Engineer: The target is a cysteine-rich CPCC domain-containing protein from Gammaproteobacteria.

Target sequence: MKREQAINGLFVCPCCGYATLGEICNYEICGICFWEDDGQDDLETGECWGGPNYISLEEGRLNFLKIGVSDPKDKRCVRRPKESDINFSKYKISNGTVVRAENT

Starting nanobody sequence: QVQLVESGGGVVQPGRSLRLSCAASGFFAEVPREGWYRQAPGKQRELVASIHVGTGLAYYADSVKGRFTISRDNSKNTMYLQMNSLKPEDTAVYYCAKVELYEGPRIENVWGQGTQVTVSS

This is the structural model for those sequences.
Amino acid sequence: MKREQAINGLFVCPCCGYATLGEICNYEICGICFWEDDGQDDLETGECWGGPNYISLEEGRLNFLKIGVSDPKDKRCVRRPKESDINFSKYKISNGTVVRAENT
Amino acid sequence: QVQLVESGGGVVQPGRSLRLSCAASGFFAEVPREGWYRQAPGKQRELVASIHVGTGLAYYADSVKGRFTISRDNSKNTMYLQMNSLKPEDTAVYYCAKVELYEGPRIENVWGQGTQVTVSS
């Protein structure tokens, strides 16, 4: 597992792709999508890891792309991205699944 | 300022029960989720159980499902973890945690200091 760190010193949230986290895999919660970082990332996204997120990472990514939050029940807990936020990892929906958009 | 204090830990034999309590003091902002985590020596901290305050939905790690129950007493602002059929692998420091909303790039759990649970024959 490798987590990208943006120029602002924050680590990338594995769900929404914004750099919001102060540490890796330390149960911090992304303020943009409300994903709690339990260490899940690209290696396995299709299973619910049984952490504080009741859904799989893939489902969380799909929800974020569709409605701006990892889990619909947490919609009131998130904030919208602003211009100062760095969207380091870009995701898109392709054939019903989440893939990483080409980032050049 | 919110402080969380766990109690109810101890040394017990396998198959016995313990009930952990998490008392909160101070002023809360909005808390949409609360839970119990544990950390055994040399291992990563893991979620044991959580409860979504708005829906009442509870989640349990597979290793404790059917044996542990999370609950809240809203009148006492206290969260509980009932631990039945304890096993040696449940030995850990148990932490309660509350997700407190505030502005910023991230939201952090407010953690207690932990209470030791030791299950040994």

Analyst: All the structures and binding outcomes here are computed predictions rather than measurements.

Engineer: Numbering each chain sequentially, how does the nanobody fare with R33G in CDR1 and E108I in CDR3?

Analyst: It ranks far worse, so the starting design remains the current lead. Binder R33 forms a salt bridge with target E36, while binder E108 sits near the like-charged target E28. Losing the bridge may outweigh any relief from repulsion, but the mutant has no reliable pose and neither substitution is isolated.

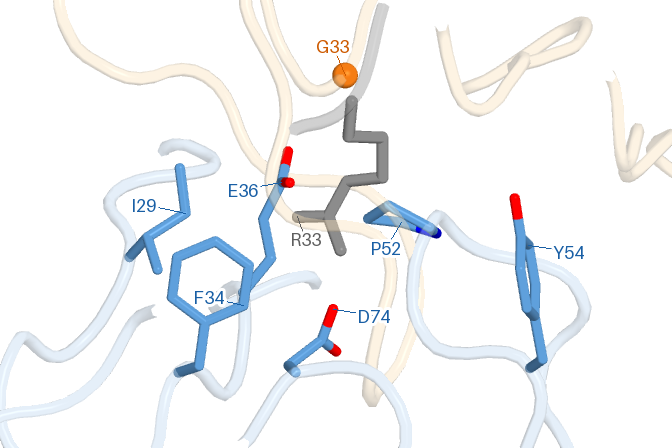
R33G overlaid on the earlier pose, with the old side chain gray, the new one orange, and target residues including F34, E36 and D74 blue. In every panel, a dashed line is a polar contact in that particular model; the description keeps to bonds found in a majority of the models.

Engineer: What about Y59W in CDR2 with G104E in CDR3?

Analyst: That pair is predicted to weaken binding greatly. Binder Y59 lies against target G50, G51 and Y54, and binder G104 makes a backbone hydrogen bond with target R79. Either larger residue might fit poorly, but the mutant cannot be placed with confidence.

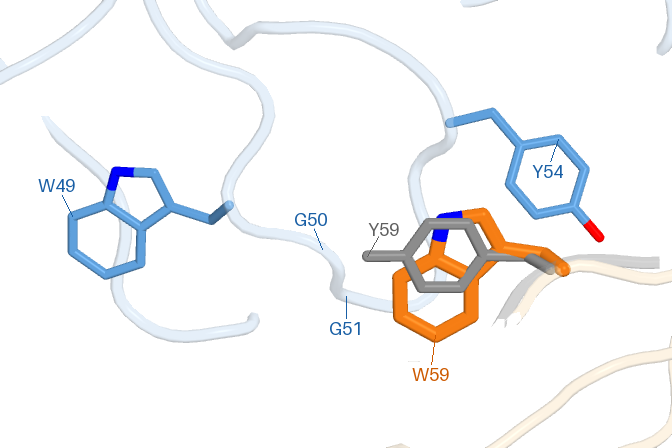
Y59W overlaid on the earlier pose, beside target W49, G50, G51 and Y54.

Engineer: And P32I in CDR1 with S50N in CDR2?

Analyst: This mutant ranks better and becomes the current lead. Binder I32 still rests on target F34 and C77, and binder N50 keeps the hydrogen bond to target Y54. In CDR3, P105 leaves target L10 and reaches target C77, while G104 loses its bond to target R79. Isoleucine may fill the hydrophobic patch better, though the credit belongs to the pair.

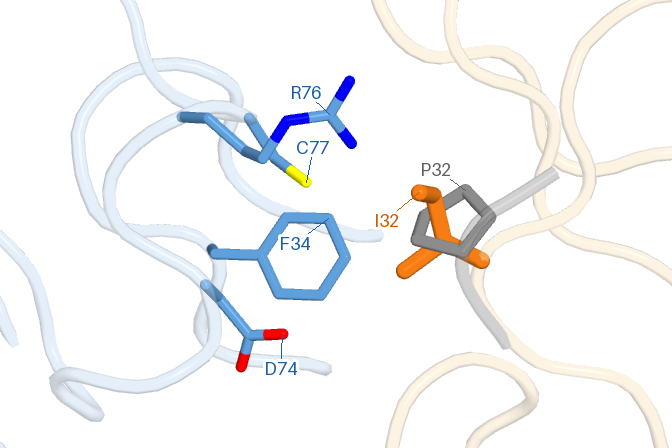
P32I with target F34, D74, R76 and C77.

Engineer: From there, what does P105W do in CDR3?

Analyst: It is predicted to weaken binding. Proline nestles against target C77, V78 and R79, whereas tryptophan only grazes C77. The large ring apparently cannot use the surface that suits compact proline.

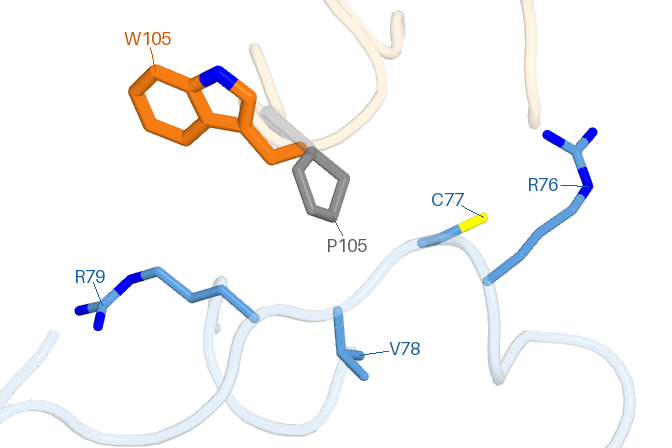
P105W with target R76, C77, V78 and R79.

Engineer: Suppose CDR3 takes L101F and P105A together?

Analyst: The mutant ranks worse. Phenylalanine keeps leucine's contact with target C77, while alanine retains target V78 and R79 but loses C77. Binder W111 also comes away from target Y27. Removing the proline ring is a plausible cause, but phenylalanine may contribute.

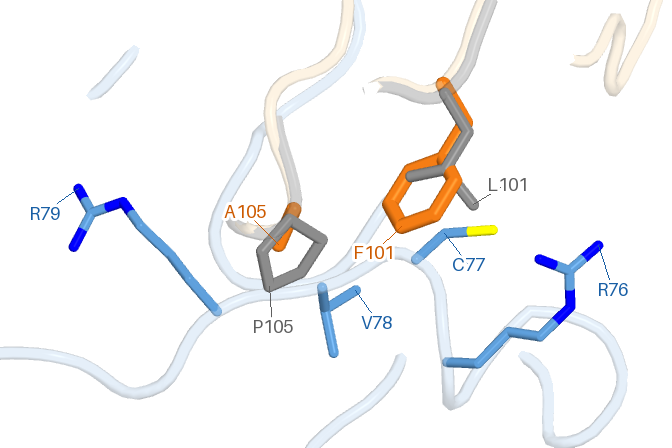
L101F and P105A beside target C77, V78 and R79.

Engineer: How about E30W in CDR1 with V99Q in CDR3?

Analyst: They rank far worse, with no dependable bound structure. In the current lead, E30 forms a salt bridge with target R76, and V99 covers target I29 and F34. One substitution removes a charge pair and the other brings a polar amide to a hydrophobic patch, so either could be costly.

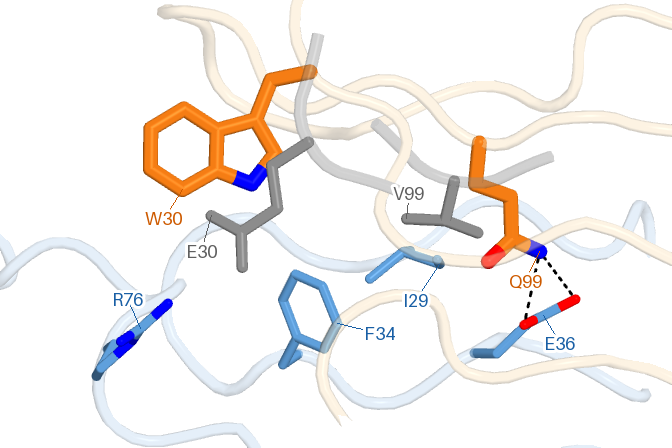
E30W and V99Q with target I29, F34, E36 and R76.

Engineer: What happens with P105G alone?

Analyst: Binding is predicted to weaken. Proline's packing against target C77, V78 and R79 dwindles to a faint touch on C77, although binder H52 gains contact with target Y54. Glycine offers less surface and probably loosens the loop.

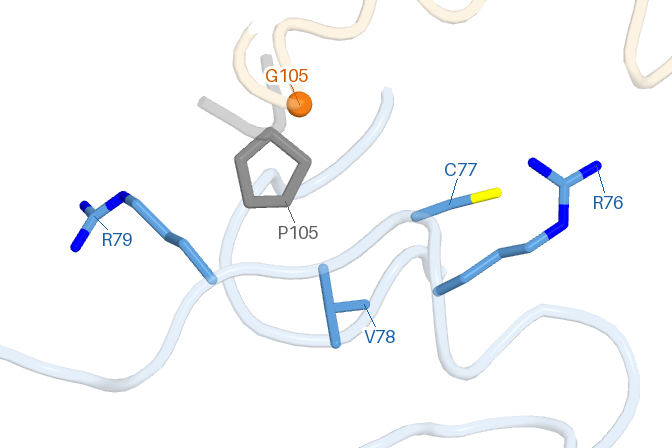
P105G beside target R76, C77, V78 and R79.

Engineer: And I32G in CDR1 combined with V99Y in CDR3?

Analyst: That combination ranks far worse. Glycine only skims target F34 and C77, where isoleucine packs, while tyrosine still meets target I29 and F34. Binder E30 loses its bridge to target R76, and binder P105 slips off target C77 and V78. A gap at one position and extra bulk at the other may unsettle both loops.

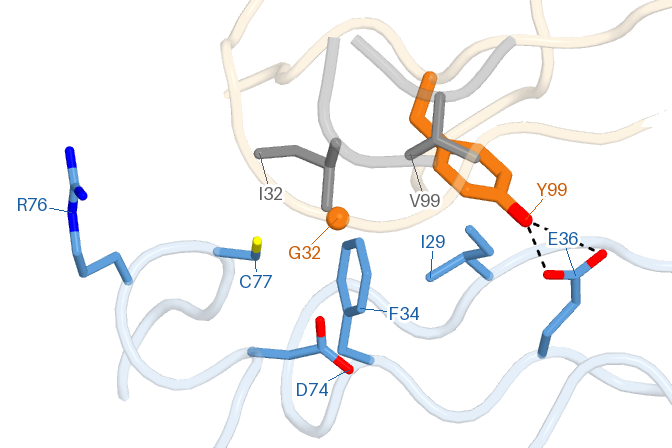
I32G and V99Y with target I29, F34, R76 and C77.

Engineer: What does T55W do in CDR2?

Analyst: It ranks about the same and is not carried forward. Threonine just brushes target K73, and tryptophan finds no lasting contact. The position seems too peripheral for the added surface to matter.

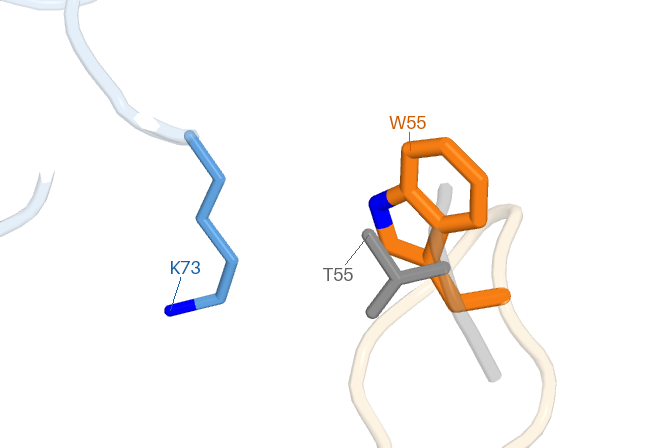
T55W and target K73.

Engineer: How does N50S in CDR2 fare alongside P105G in CDR3?

Analyst: The pair ranks worse. Serine hydrogen-bonds to target Y54 as asparagine does, while glycine again gives up most of the packing on target C77, V78 and R79. Since P105G also ranks worse alone, it could account for this result.

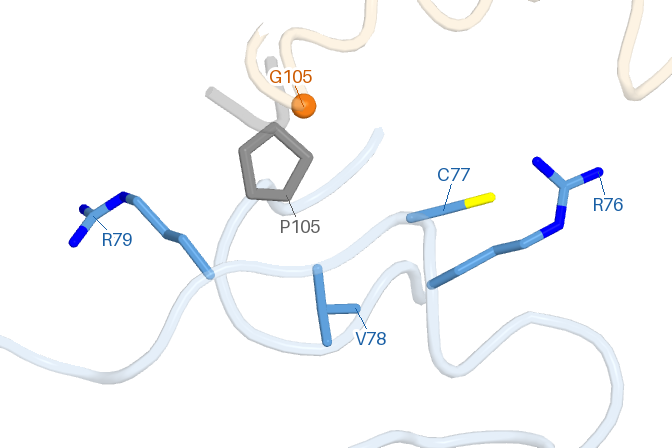
P105G with target C77, V78 and R79.

Engineer: What about L57I in CDR2?

Analyst: Predicted binding is essentially unchanged, and the current lead keeps leucine. Both isomers lean on target Y54, which suggests that its ring accepts either branching pattern.

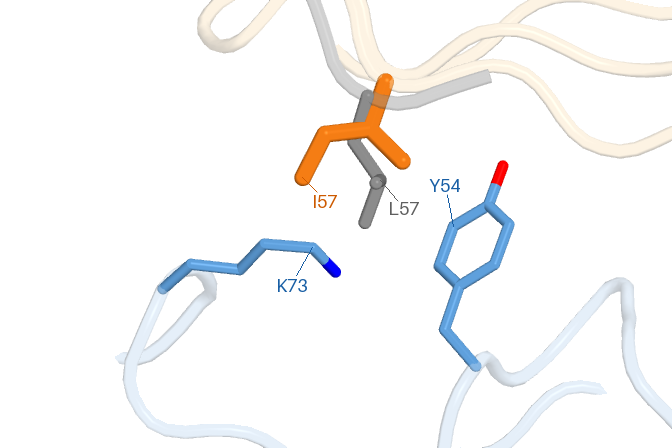
L57I beside target Y54 and K73.

Engineer: Suppose CDR1 takes R33E and CDR2 takes H52D?

Analyst: That is predicted to weaken binding sharply, and no convincing pose emerges. Binder R33 pairs with target E36 and hydrogen-bonds to the backbone of target P52. Binder H52 rests on target K73 and hydrogen-bonds to target D74. Each substitution puts a carboxylate near an acidic partner, so repulsion is a likely explanation.

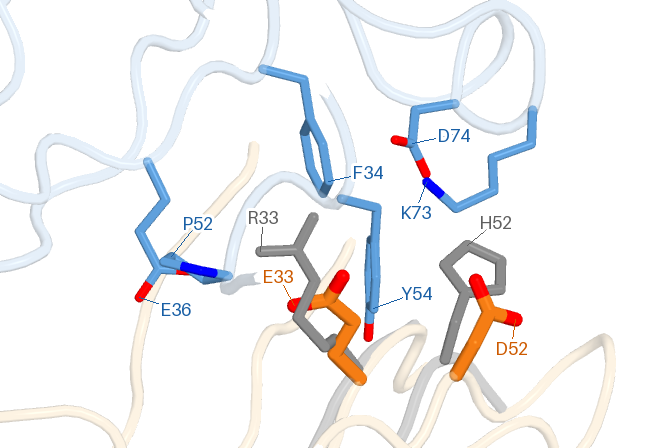
R33E and H52D overlaid on the earlier pose, with target E36, P52, K73 and D74.

Engineer: And Y59L in CDR2?

Analyst: It is predicted to strengthen binding and joins the current lead. Leucine covers target G50, G51 and Y54, just as tyrosine does. Nearby, binder N50 gains a hydrogen bond to the backbone of target P52, and binder H52 gains packing and a backbone hydrogen bond with target Y54. The smaller side chain may let CDR2 settle closer to this glycine-containing loop.

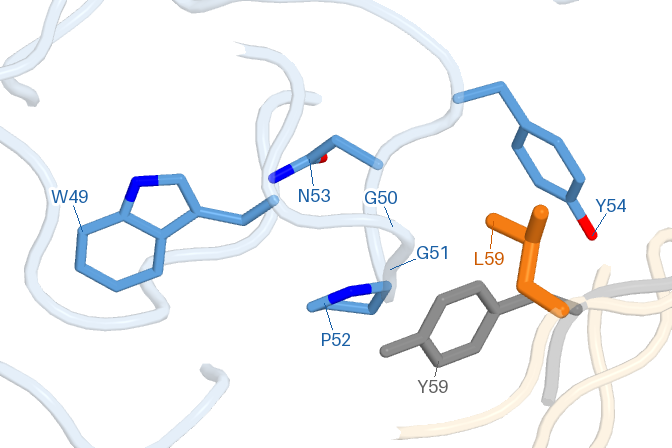
Y59L with target G50, G51, P52 and Y54.

Engineer: On that background, what does R33K do in CDR1?

Analyst: The ranking hardly moves, so arginine stays. Lysine preserves the salt bridge to target E36 and the hydrogen bond to the backbone of target P52. A long, positively charged side chain appears to matter more than arginine's particular shape.

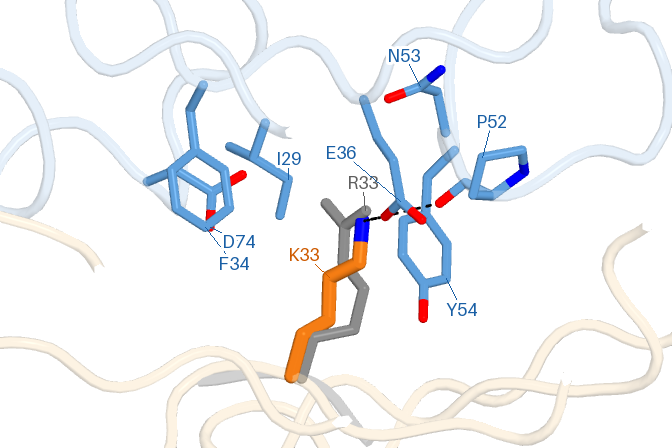
R33K with target F34, E36, P52 and D74.

Engineer: How does H52Q in CDR2 compare?

Analyst: It ranks worse. Glutamine still lies against target Y54, but loses the backbone hydrogen bond there, the packing on target K73 and the hydrogen bond to target D74. Histidine's ring probably combines a flat surface and a well-aimed polar group in a way that a flexible amide cannot.

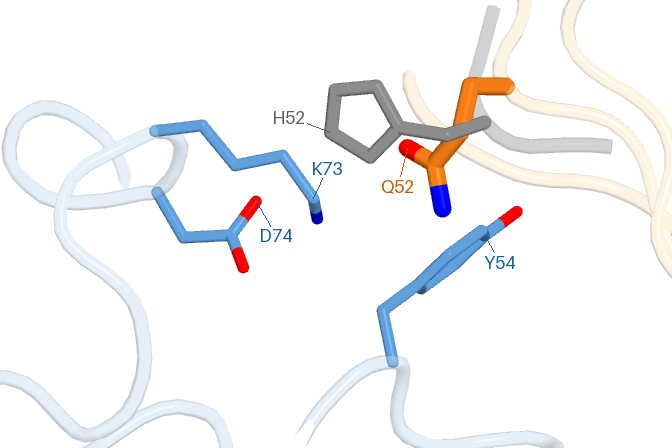
H52Q beside target Y54, K73 and D74.

Engineer: What about V99W alone in CDR3?

Analyst: This substitution is predicted to weaken binding. Valine contacts target I29 and F34, whereas tryptophan contacts target I29 and E36. Binder I107 also loses target I29, and binder N109 loses its hydrogen bond to the backbone of target Y27. The indole seems to crowd its neighbours.

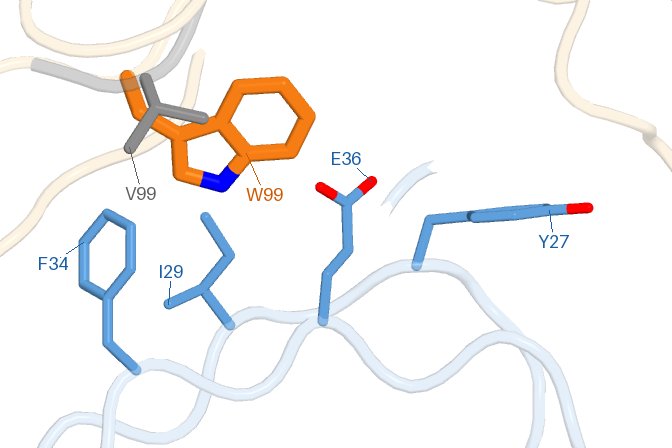
V99W with target Y27, I29, F34 and E36.

Engineer: And I107E, further along CDR3?

Analyst: The mutant ranks far worse, and its placement on the target is uncertain. Isoleucine sits against target I29, G31 and F34. Burying a carboxylate on that nonpolar surface would probably mean shedding water with no opposite charge to compensate.

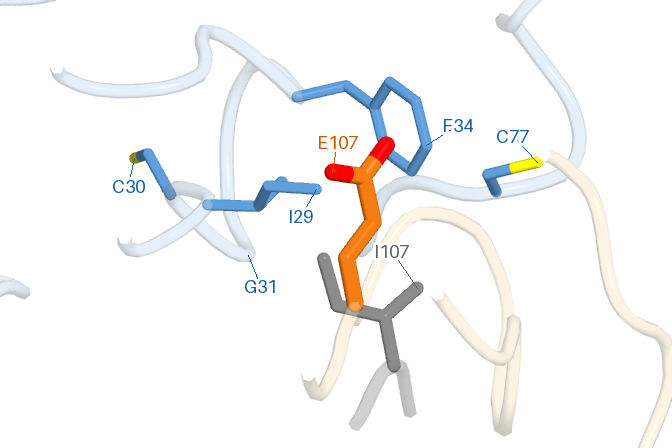
I107E overlaid on the earlier pose, with target I29, G31, F34 and C77.

Engineer: What does N109K do in the same loop?

Analyst: It ranks better and becomes the current lead. Lysine keeps asparagine's hydrogen bond to the backbone of target Y27 and adds a salt bridge with target E36. That charge pair plausibly explains the gain, although other contacts shift too: binder L47 regains packing on target Y27, and binder N50 trades its bond to target Y54 for packing on target P52.

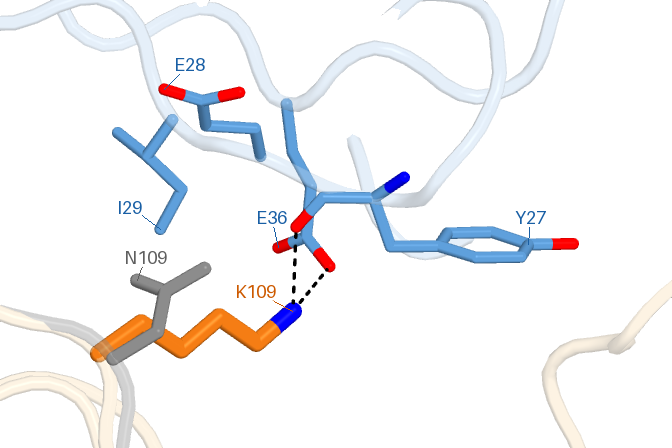
N109K with target Y27, E28, I29 and E36.

Engineer: How about L101V in CDR3?

Analyst: It leaves predicted binding about level, so leucine is retained. Both side chains reach target C77, suggesting that a shorter aliphatic group is enough here.

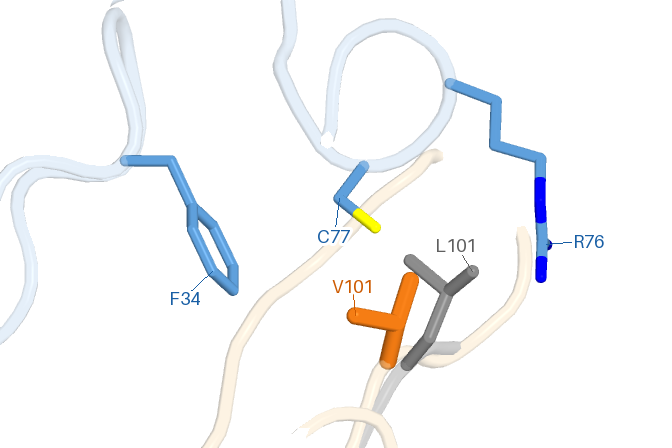
L101V beside target F34, R76 and C77.

Engineer: Which design ranks best overall?

Analyst: The one carrying P32I, S50N, Y59L and N109K. It ranks far better than the start, and its interface is predicted with confidence.

Its sequence is: QVQLVESGGGVVQPGRSLRLSCAASGFFAEVIREGWYRQAPGKQRELVANIHVGTGLALYADSVKGRFTISRDNSKNTMYLQMNSLKPEDTAVYYCAKVELYEGPRIEKVWGQGTQVTVSS

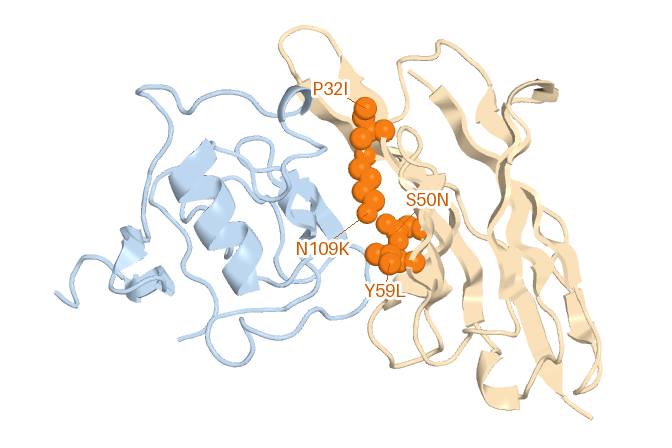
The whole final complex, with the target pale blue, the binder pale orange and the side chains that differ from the start as orange spheres.

Engineer: So what does this target want from a binder?

Analyst: The predictions favor moderately sized aliphatic side chains over target I29, F34 and C77, supplied by binder I32, V99 and I107, with leucine or valine at 101. At binder 105, they prefer proline against target C77, V78 and R79. Along the target loop from G50 to Y54, they favor leucine over tyrosine at binder 59 and accept leucine or isoleucine at 57.

Around that packing, they favor complementary polar groups: arginine or lysine at binder 33 and lysine at 109 for target E36, and histidine at binder 52 for target Y54, K73 and D74. The best design also pairs binder E30 with target R76 and binder N50 with target P52, though neither position is varied alone. Its framework residues Y37, R45, L47 and W111, which are never varied, surround target Y27.

The predictions argue against acidic residues facing target E36 and D74, charge on the hydrophobic patch, large aromatics at binder 99, and glycine in place of a side chain that packs or forms a salt bridge.